User: A loop tryptophan stands out among the leucines at this site on the PaREP1 domain containing protein from Thermoproteus. What does the site want from a 76-residue minibinder?

Target: MSDFSGDVSSALLRRAREISSLLSGVAEHHPYWPAAHYLAQAIEMLFEKWNSDLTEAELDELLWHLDKARDALQRLRGGGDGDI

Starting binder: STPLAKAYVKMPKREKRKVILELAKELREIAEDFLEILESGIVDVDEEERQGVIELIKQAIEKINERIEITEKLLA

Co-folded model of the target and the binder:
């Protein structure tokens, strides 16, 4: 049975899904929601496909969520006015 | 479609795994930045909620680290 490596991957995926679910539960009106949302989506996408080949579209979507998470964090630090 | 995504689909499997590893490291950096913001307290939110998200982000970083370590061993 070659499942030893597969068992570790399955356990990591379950933990990633659990974390993603809890992060997605942050209420939409809270200041942390955009960062939590995009981070959770990126976590889920990356961990779901870690052992599978991503399509071109799936990789673009992952990159987009990473960019959105970064944007959300910058807004939390003081927003666009601090861009100089 | 991004240049990285266009190049990615043409890569051999080992090179694709290196790209995924680099994205996981970027994800970790983002999560660590979020943790820093949360711990700083610069955002005015309920303390219980802030601490709850801190715990979730710490757990996320831990799992991302575990996956990175496994993948680095496979690529070594």
């Amino acid at each position: 049975m070659s499942d030893f490596s597969g068992d570790v991957s399955s356990a990591l995926l379950r933990r990633a899904r659990e974390i993603s679910s809890l992060l997605s539960g942050v209420a939409e009106h809270h200041p942390y929601w955009p960062a939590a949302h995009y981070l959770a989506q990126a976590i889920e996408m990356l961990f779901e496909k870690w052992n599978s080949d991503l399509t071109e579209a799936e990789l673009d979507e992952l990159l987009w969520h990473l960019d959105k998470a970064r944007d959300a964090l910058q807004r939390l630090r003081g927003g666009g006015d601090g861009d100089i | 479609s991004t240049p990285l995504a266009k190049a990615y689909v043409k890569m051999p499997k080992r090179e694709k795994r290196k790209v995924i590893l680099e994205l996981a490291k970027e994800l970790r950096e983002i999560a660590e930045d979020f943790l820093e913001i949360l711990e700083s307290g610069i955002v005015d939110v309920d303390e219980e909620e802030r601490q709850g998200v801190i715990e979730l982000i710490k757990q996320a970083i831990e799992k991302i680290n575990e996956r990175i370590e496994i993948t680095e061993k496979l690529l070594a």

Reply: The site is mostly helical, with a hydrophobic surface bordered by charged residues. All structures and outcomes here are computed predictions, plausible but untested by experiment. Each variant is built on, and compared with, the best design so far, called the baseline.

User: Binder Ala5 touches target Glu56 and Leu59, and binder Leu38 meets target Tyr32. Does Ala5→His + Leu38→Phe sacrifice binding strength?

Reply: Yes, predicted strength falls, so neither is kept. His5 hydrogen-bonds to target Glu56 and Asp60, but binder Ser1 and the backbone of Thr2 lose their bonds to those residues. Phe38 still meets Tyr32. Histidine may displace the binder's tip, though either mutation could be responsible.

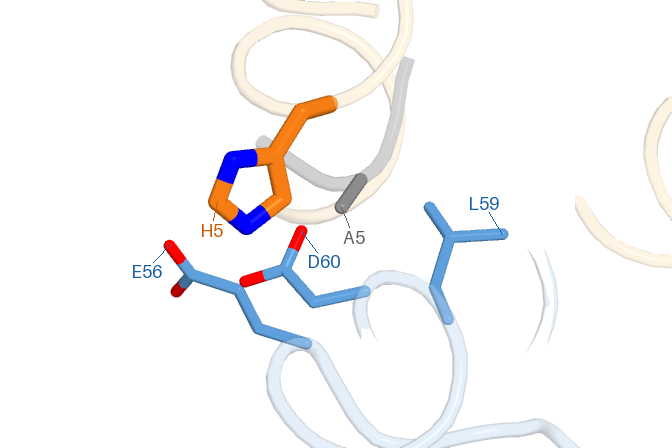
Ala5→His beside target Glu56, Leu59 and Asp60, with the old side chain gray, the new one orange and target residues blue. The close-ups each come from a single predicted structure, whose polar contacts are dashed; some don't hold up in repeat predictions, and the text doesn't count them.

User: Binder Lys16, in helix 2, forms a salt bridge with target Asp53. Would skipping Lys16→Pro mean missing a better binder?

Reply: No, predicted binding is about the same, and the baseline stays. Proline makes no lasting target contact, suggesting that the bridge contributes little.

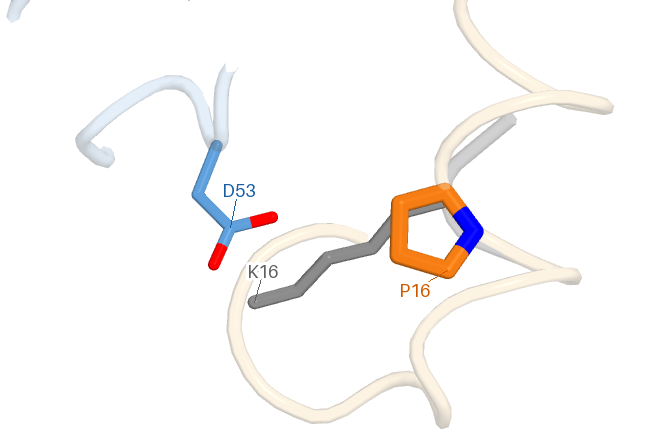
Lys16→Pro beside target Asp53.

User: Binder Lys63, in helix 3, lies against target Arg15. Is Lys63→Leu expected to enhance or reduce affinity?

Reply: It is expected to enhance it, and this becomes the baseline. Leucine keeps the Arg15 contact and adds target Leu12, Ala16 and Phe47. It probably fills a hydrophobic patch while removing a positive charge from beside the arginine.

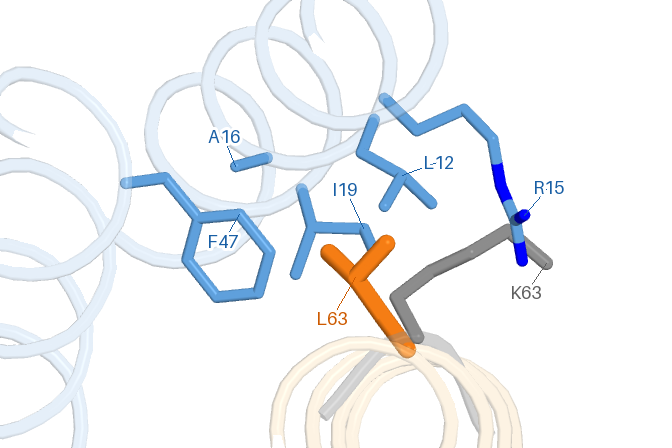
Lys63→Leu among target Leu12, Arg15, Ala16, Ile19 and Phe47.

User: Binder Val43, in a loop, touches target Pro31, Tyr32 and Leu76. I need something at least as good as the baseline. Does Val43→Glu clear that bar?

Reply: Yes, it is predicted to match the baseline, though ties are not carried forward. Glutamate makes no steady contact, but binder Ile42 and Val53 now reach target Tyr32, perhaps compensating.

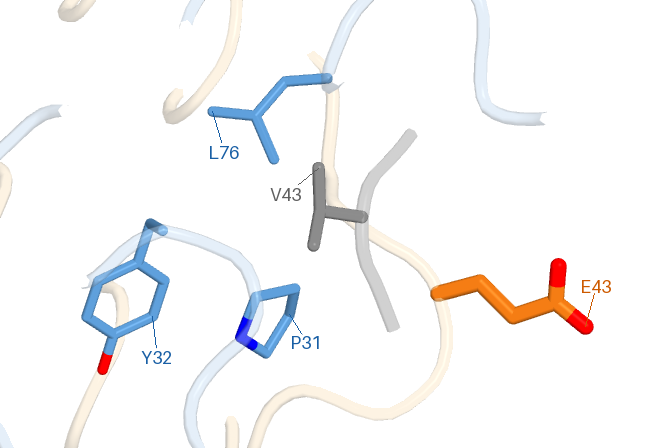
Val43→Glu near target Pro31, Tyr32 and Leu76.

User: Binder Leu23, in helix 2, rests on target Leu62 and Leu63. True or false: Leu23→Met changes binding very little.

Reply: True, as modelled. Methionine keeps both contacts and adds target Leu59, so either hydrophobic side chain seems to serve.

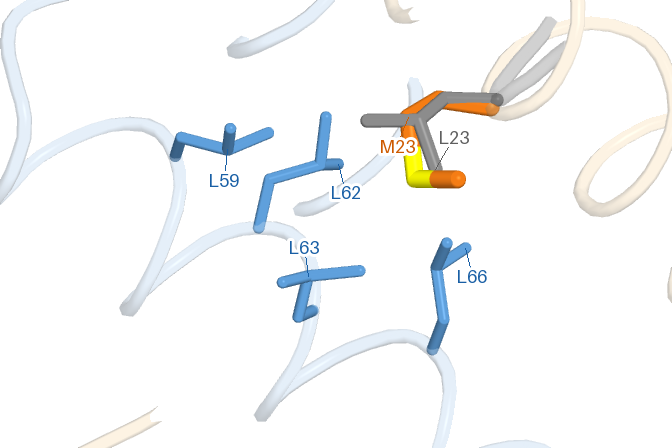
Leu23→Met among target Leu59, Leu62, Leu63 and Leu66.

User: Binder Leu4, in helix 1, touches target Leu63. Does Leu4→Phe cost binding strength?

Reply: No, predicted strength is preserved. The ring also reaches target Leu59, while binder Ile70 loses touch with target Trp50. Extra bulk here appears to offer no net benefit.

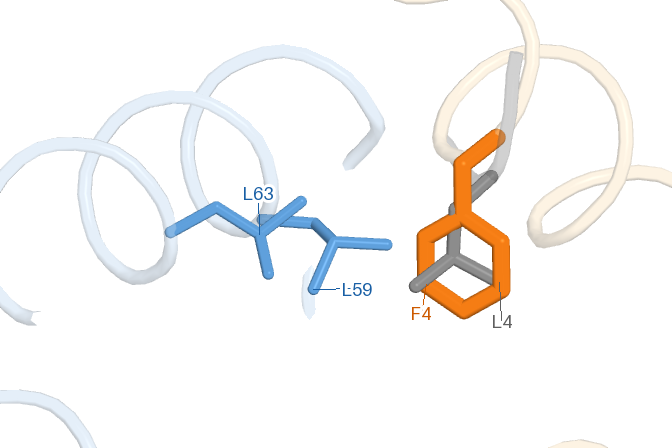
Leu4→Phe beside target Leu59 and Leu63.

User: Binder Ile30 contacts target Leu66 and Arg70, and binder Arg50 leans on target Tyr32. If I drop Ile30→Val + Arg50→Lys, do I miss a better binder?

Reply: No, it is expected to bind about equally well. Val30 keeps only Arg70, and Lys50 just grazes Tyr32. Binder Val53 comes against that tyrosine, possibly offsetting the losses.

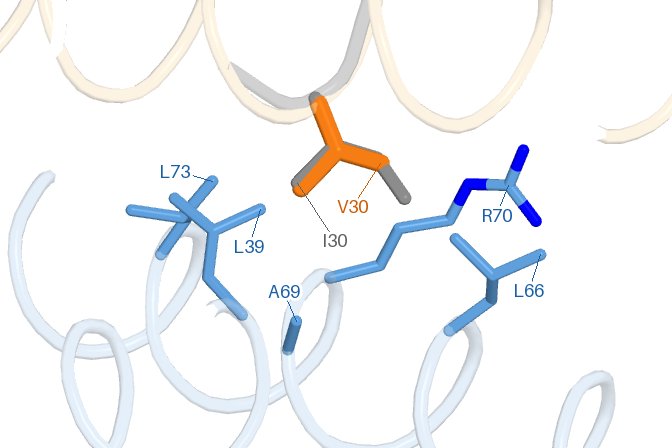
Ile30→Val near target Leu39, Leu66, Ala69, Arg70 and Leu73.

User: Binder Leu38 meets target Tyr32, while binder Arg67, in helix 3, lies against target Phe47 and Trp50. Should Leu38→Val + Arg67→Leu raise or lower affinity?

Reply: Predicted affinity rises, and both mutations join the baseline. Val38 retains Tyr32, while Leu67 keeps both aromatic partners and adds target Leu46. Removing a positive charge near target Lys49 may help, but neither mutation can be credited alone.

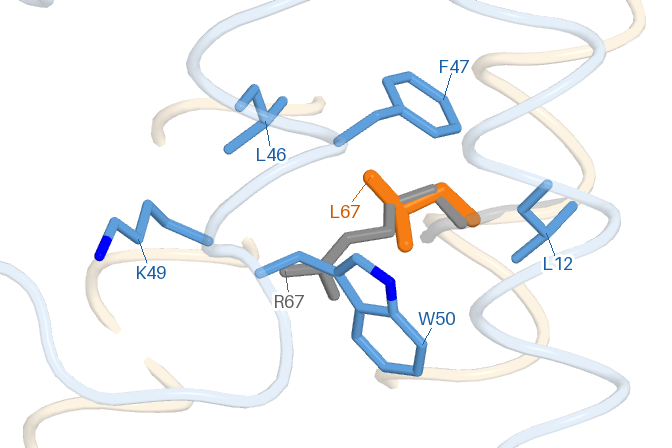
Arg67→Leu among target Leu12, Leu46, Phe47, Lys49 and Trp50.

User: Binder Arg17 hydrogen-bonds to target Asn51, and binder Leu56 covers target Ile19, Leu22 and Leu23. Is Arg17→Lys + Leu56→Asp at least as good as the baseline?

Reply: Yes, it matches it in the predictions. Lys17 only brushes target Trp50 and Asn51, and Asp56 keeps just Leu22. The contacts don't explain why these losses are tolerated.

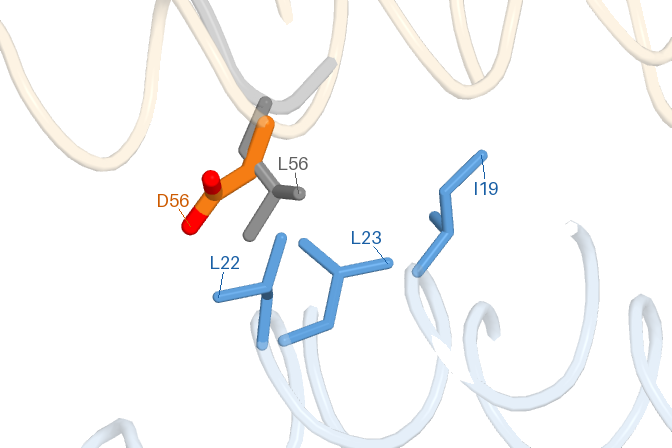
Leu56→Asp beside target Ile19, Leu22 and Leu23.

User: Binder Leu23 now only skims the target's leucines, while binder Asp33 touches target Leu73 and pairs with Arg77. True or false: Leu23→Ile + Asp33→Glu leaves binding nearly unchanged.

Reply: True, by prediction. Ile23 contacts target Leu62 and Leu63, and Glu33 retains both Leu73 and the salt bridge. Both mutations conserve the chemistry, which probably explains the tie.

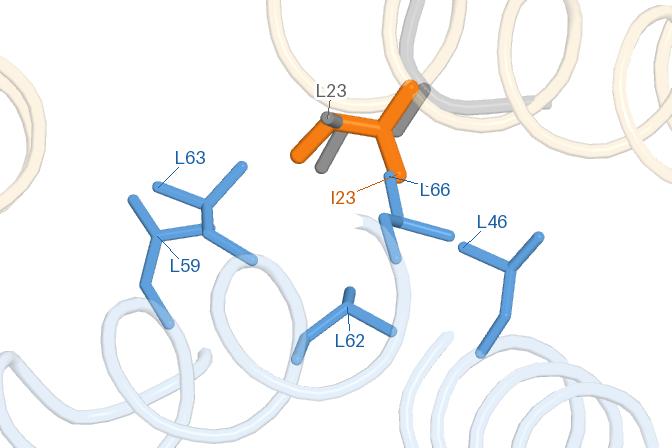
Leu23→Ile among target Leu46, Leu59, Leu62, Leu63 and Leu66.

User: Binder Ala60, in helix 3, hardly reaches target Ile19 and Ile43. Does Ala60→Lys sacrifice binding strength?

Reply: Yes, computed strength drops, so alanine stays. Lysine presses against both isoleucines, and binder Ile30 loses target Ala69. Placing a charge between hydrophobic side chains likely costs more than the added contact repays.

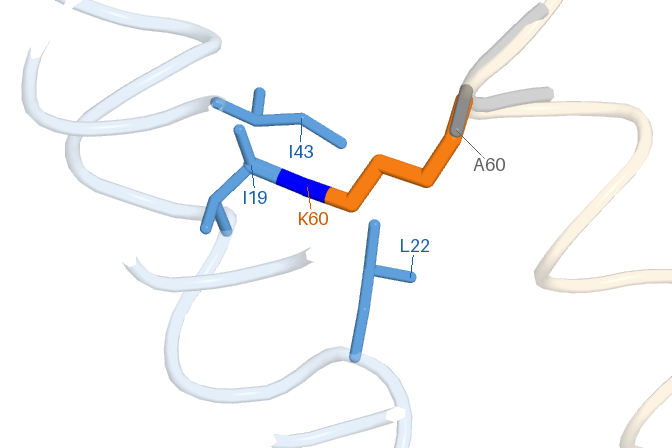
Ala60→Lys near target Ile19, Leu22 and Ile43.

User: Binder Glu26, in helix 2, makes a salt bridge to target Arg70. Would leaving out Glu26→Asp mean overlooking a better binder?

Reply: No, modelled binding is much the same. Aspartate keeps the bridge, so side-chain length seems unimportant here.

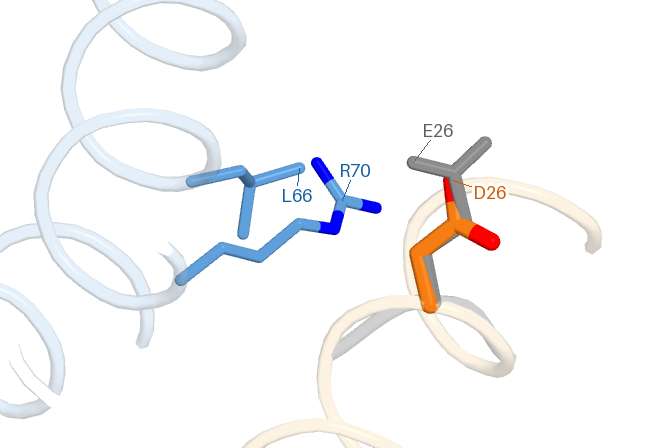
Glu26→Asp beside target Leu66 and Arg70.

User: Binder Leu67 sits against target Leu46, Phe47 and Trp50. Is Leu67→Trp expected to be affinity-enhancing or affinity-reducing?

Reply: It is expected to be neither. Tryptophan keeps those partners and hydrogen-bonds to the backbone of Leu46. The position apparently has room for a large ring without rewarding it.

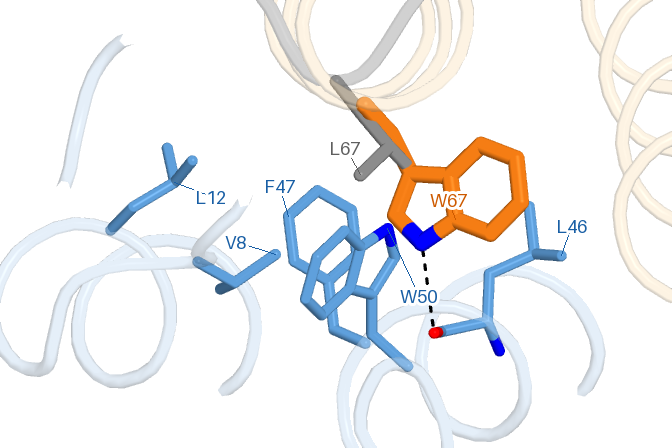
Leu67→Trp among target Val8, Leu12, Leu46, Phe47 and Trp50.

User: Starting from that same leucine and its contacts, does Leu67→Asp meet the baseline's standard?

Reply: Yes, predicted binding is level. Aspartate gives up target Leu46 but keeps Phe47, hydrogen-bonds to Trp50 and forms a salt bridge with Lys49. Polar interactions may substitute for the lost packing.

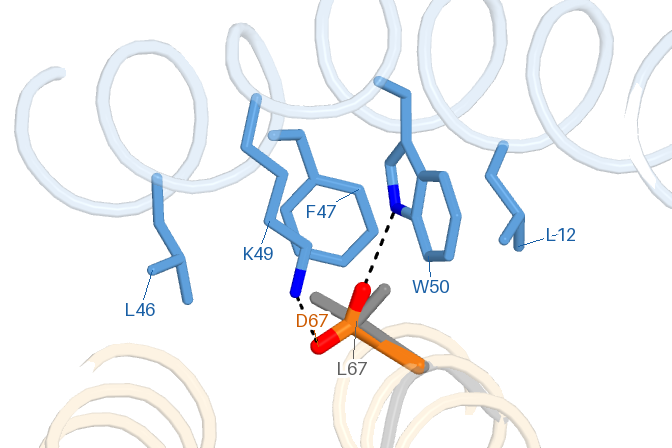
Leu67→Asp among target Leu12, Leu46, Phe47, Lys49 and Trp50.

User: Binder Gln59, in helix 3, makes glancing contact with target Ile19. True or false: Gln59→Val makes little difference to binding.

Reply: True, according to the prediction. Valine settles against Ile19 and binder Leu67 gains target Leu12, while binder Leu63 loses target Ala16. These shifts may cancel out.

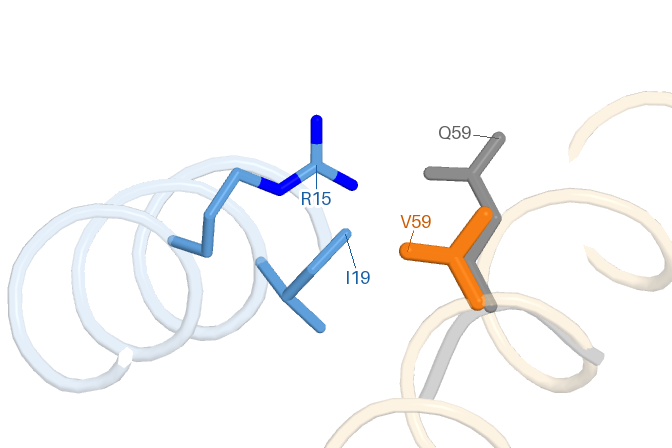
Gln59→Val beside target Arg15 and Ile19.

User: Binder Glu49, early in helix 3, touches and hydrogen-bonds to target His30. Does Glu49→His give up binding strength?

Reply: No, expected strength holds. Histidine stays against His30 without the hydrogen bond, suggesting that the bond is dispensable.

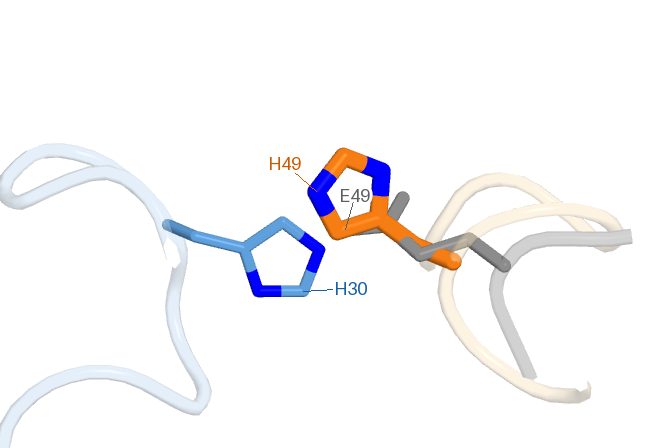
Glu49→His beside target His30.

User: Which design comes out best overall?

Reply: The one carrying Leu38→Val + Lys63→Leu + Arg67→Leu. It is predicted to bind better than the start, with a confidently modelled interface.

Final binder: STPLAKAYVKMPKREKRKVILELAKELREIAEDFLEIVESGIVDVDEEERQGVIELIKQAIELINELIEITEKLLA

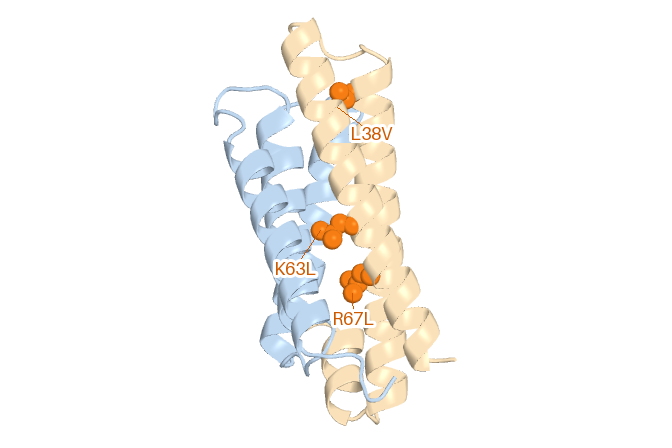
The final complex, with the target pale blue, the binder pale orange and side chains that differ from the start as orange spheres.

User: So what does this target want from a binder?

Reply: The predictions most clearly favor leucine over lysine at binder position 63, facing target Leu12, Arg15, Ala16 and Phe47. Beside target Trp50, binder position 67 accepts leucine, tryptophan or aspartate about equally. Replacing its arginine is favored together with valine at binder position 38.

Along helix 2, binder Leu27, Ile30, Phe34 and Ile37 cover a hydrophobic strip that includes target Leu39, Leu66 and Leu73. Acidic side chains at binder positions 26, 33 and 36 pair with target Arg70 or Arg77, and helix 1 adds packing against target Leu59 and Leu63. The value of these features is inferred from contacts, since many are never varied.

The predictions favor keeping those hydrophobic and acidic side chains, with more freedom at binder positions 16, 43, 49 and 59. They disfavor lysine at binder position 60 and the combination of His5 with Phe38, and they give no reason to add bulk merely to gain contacts.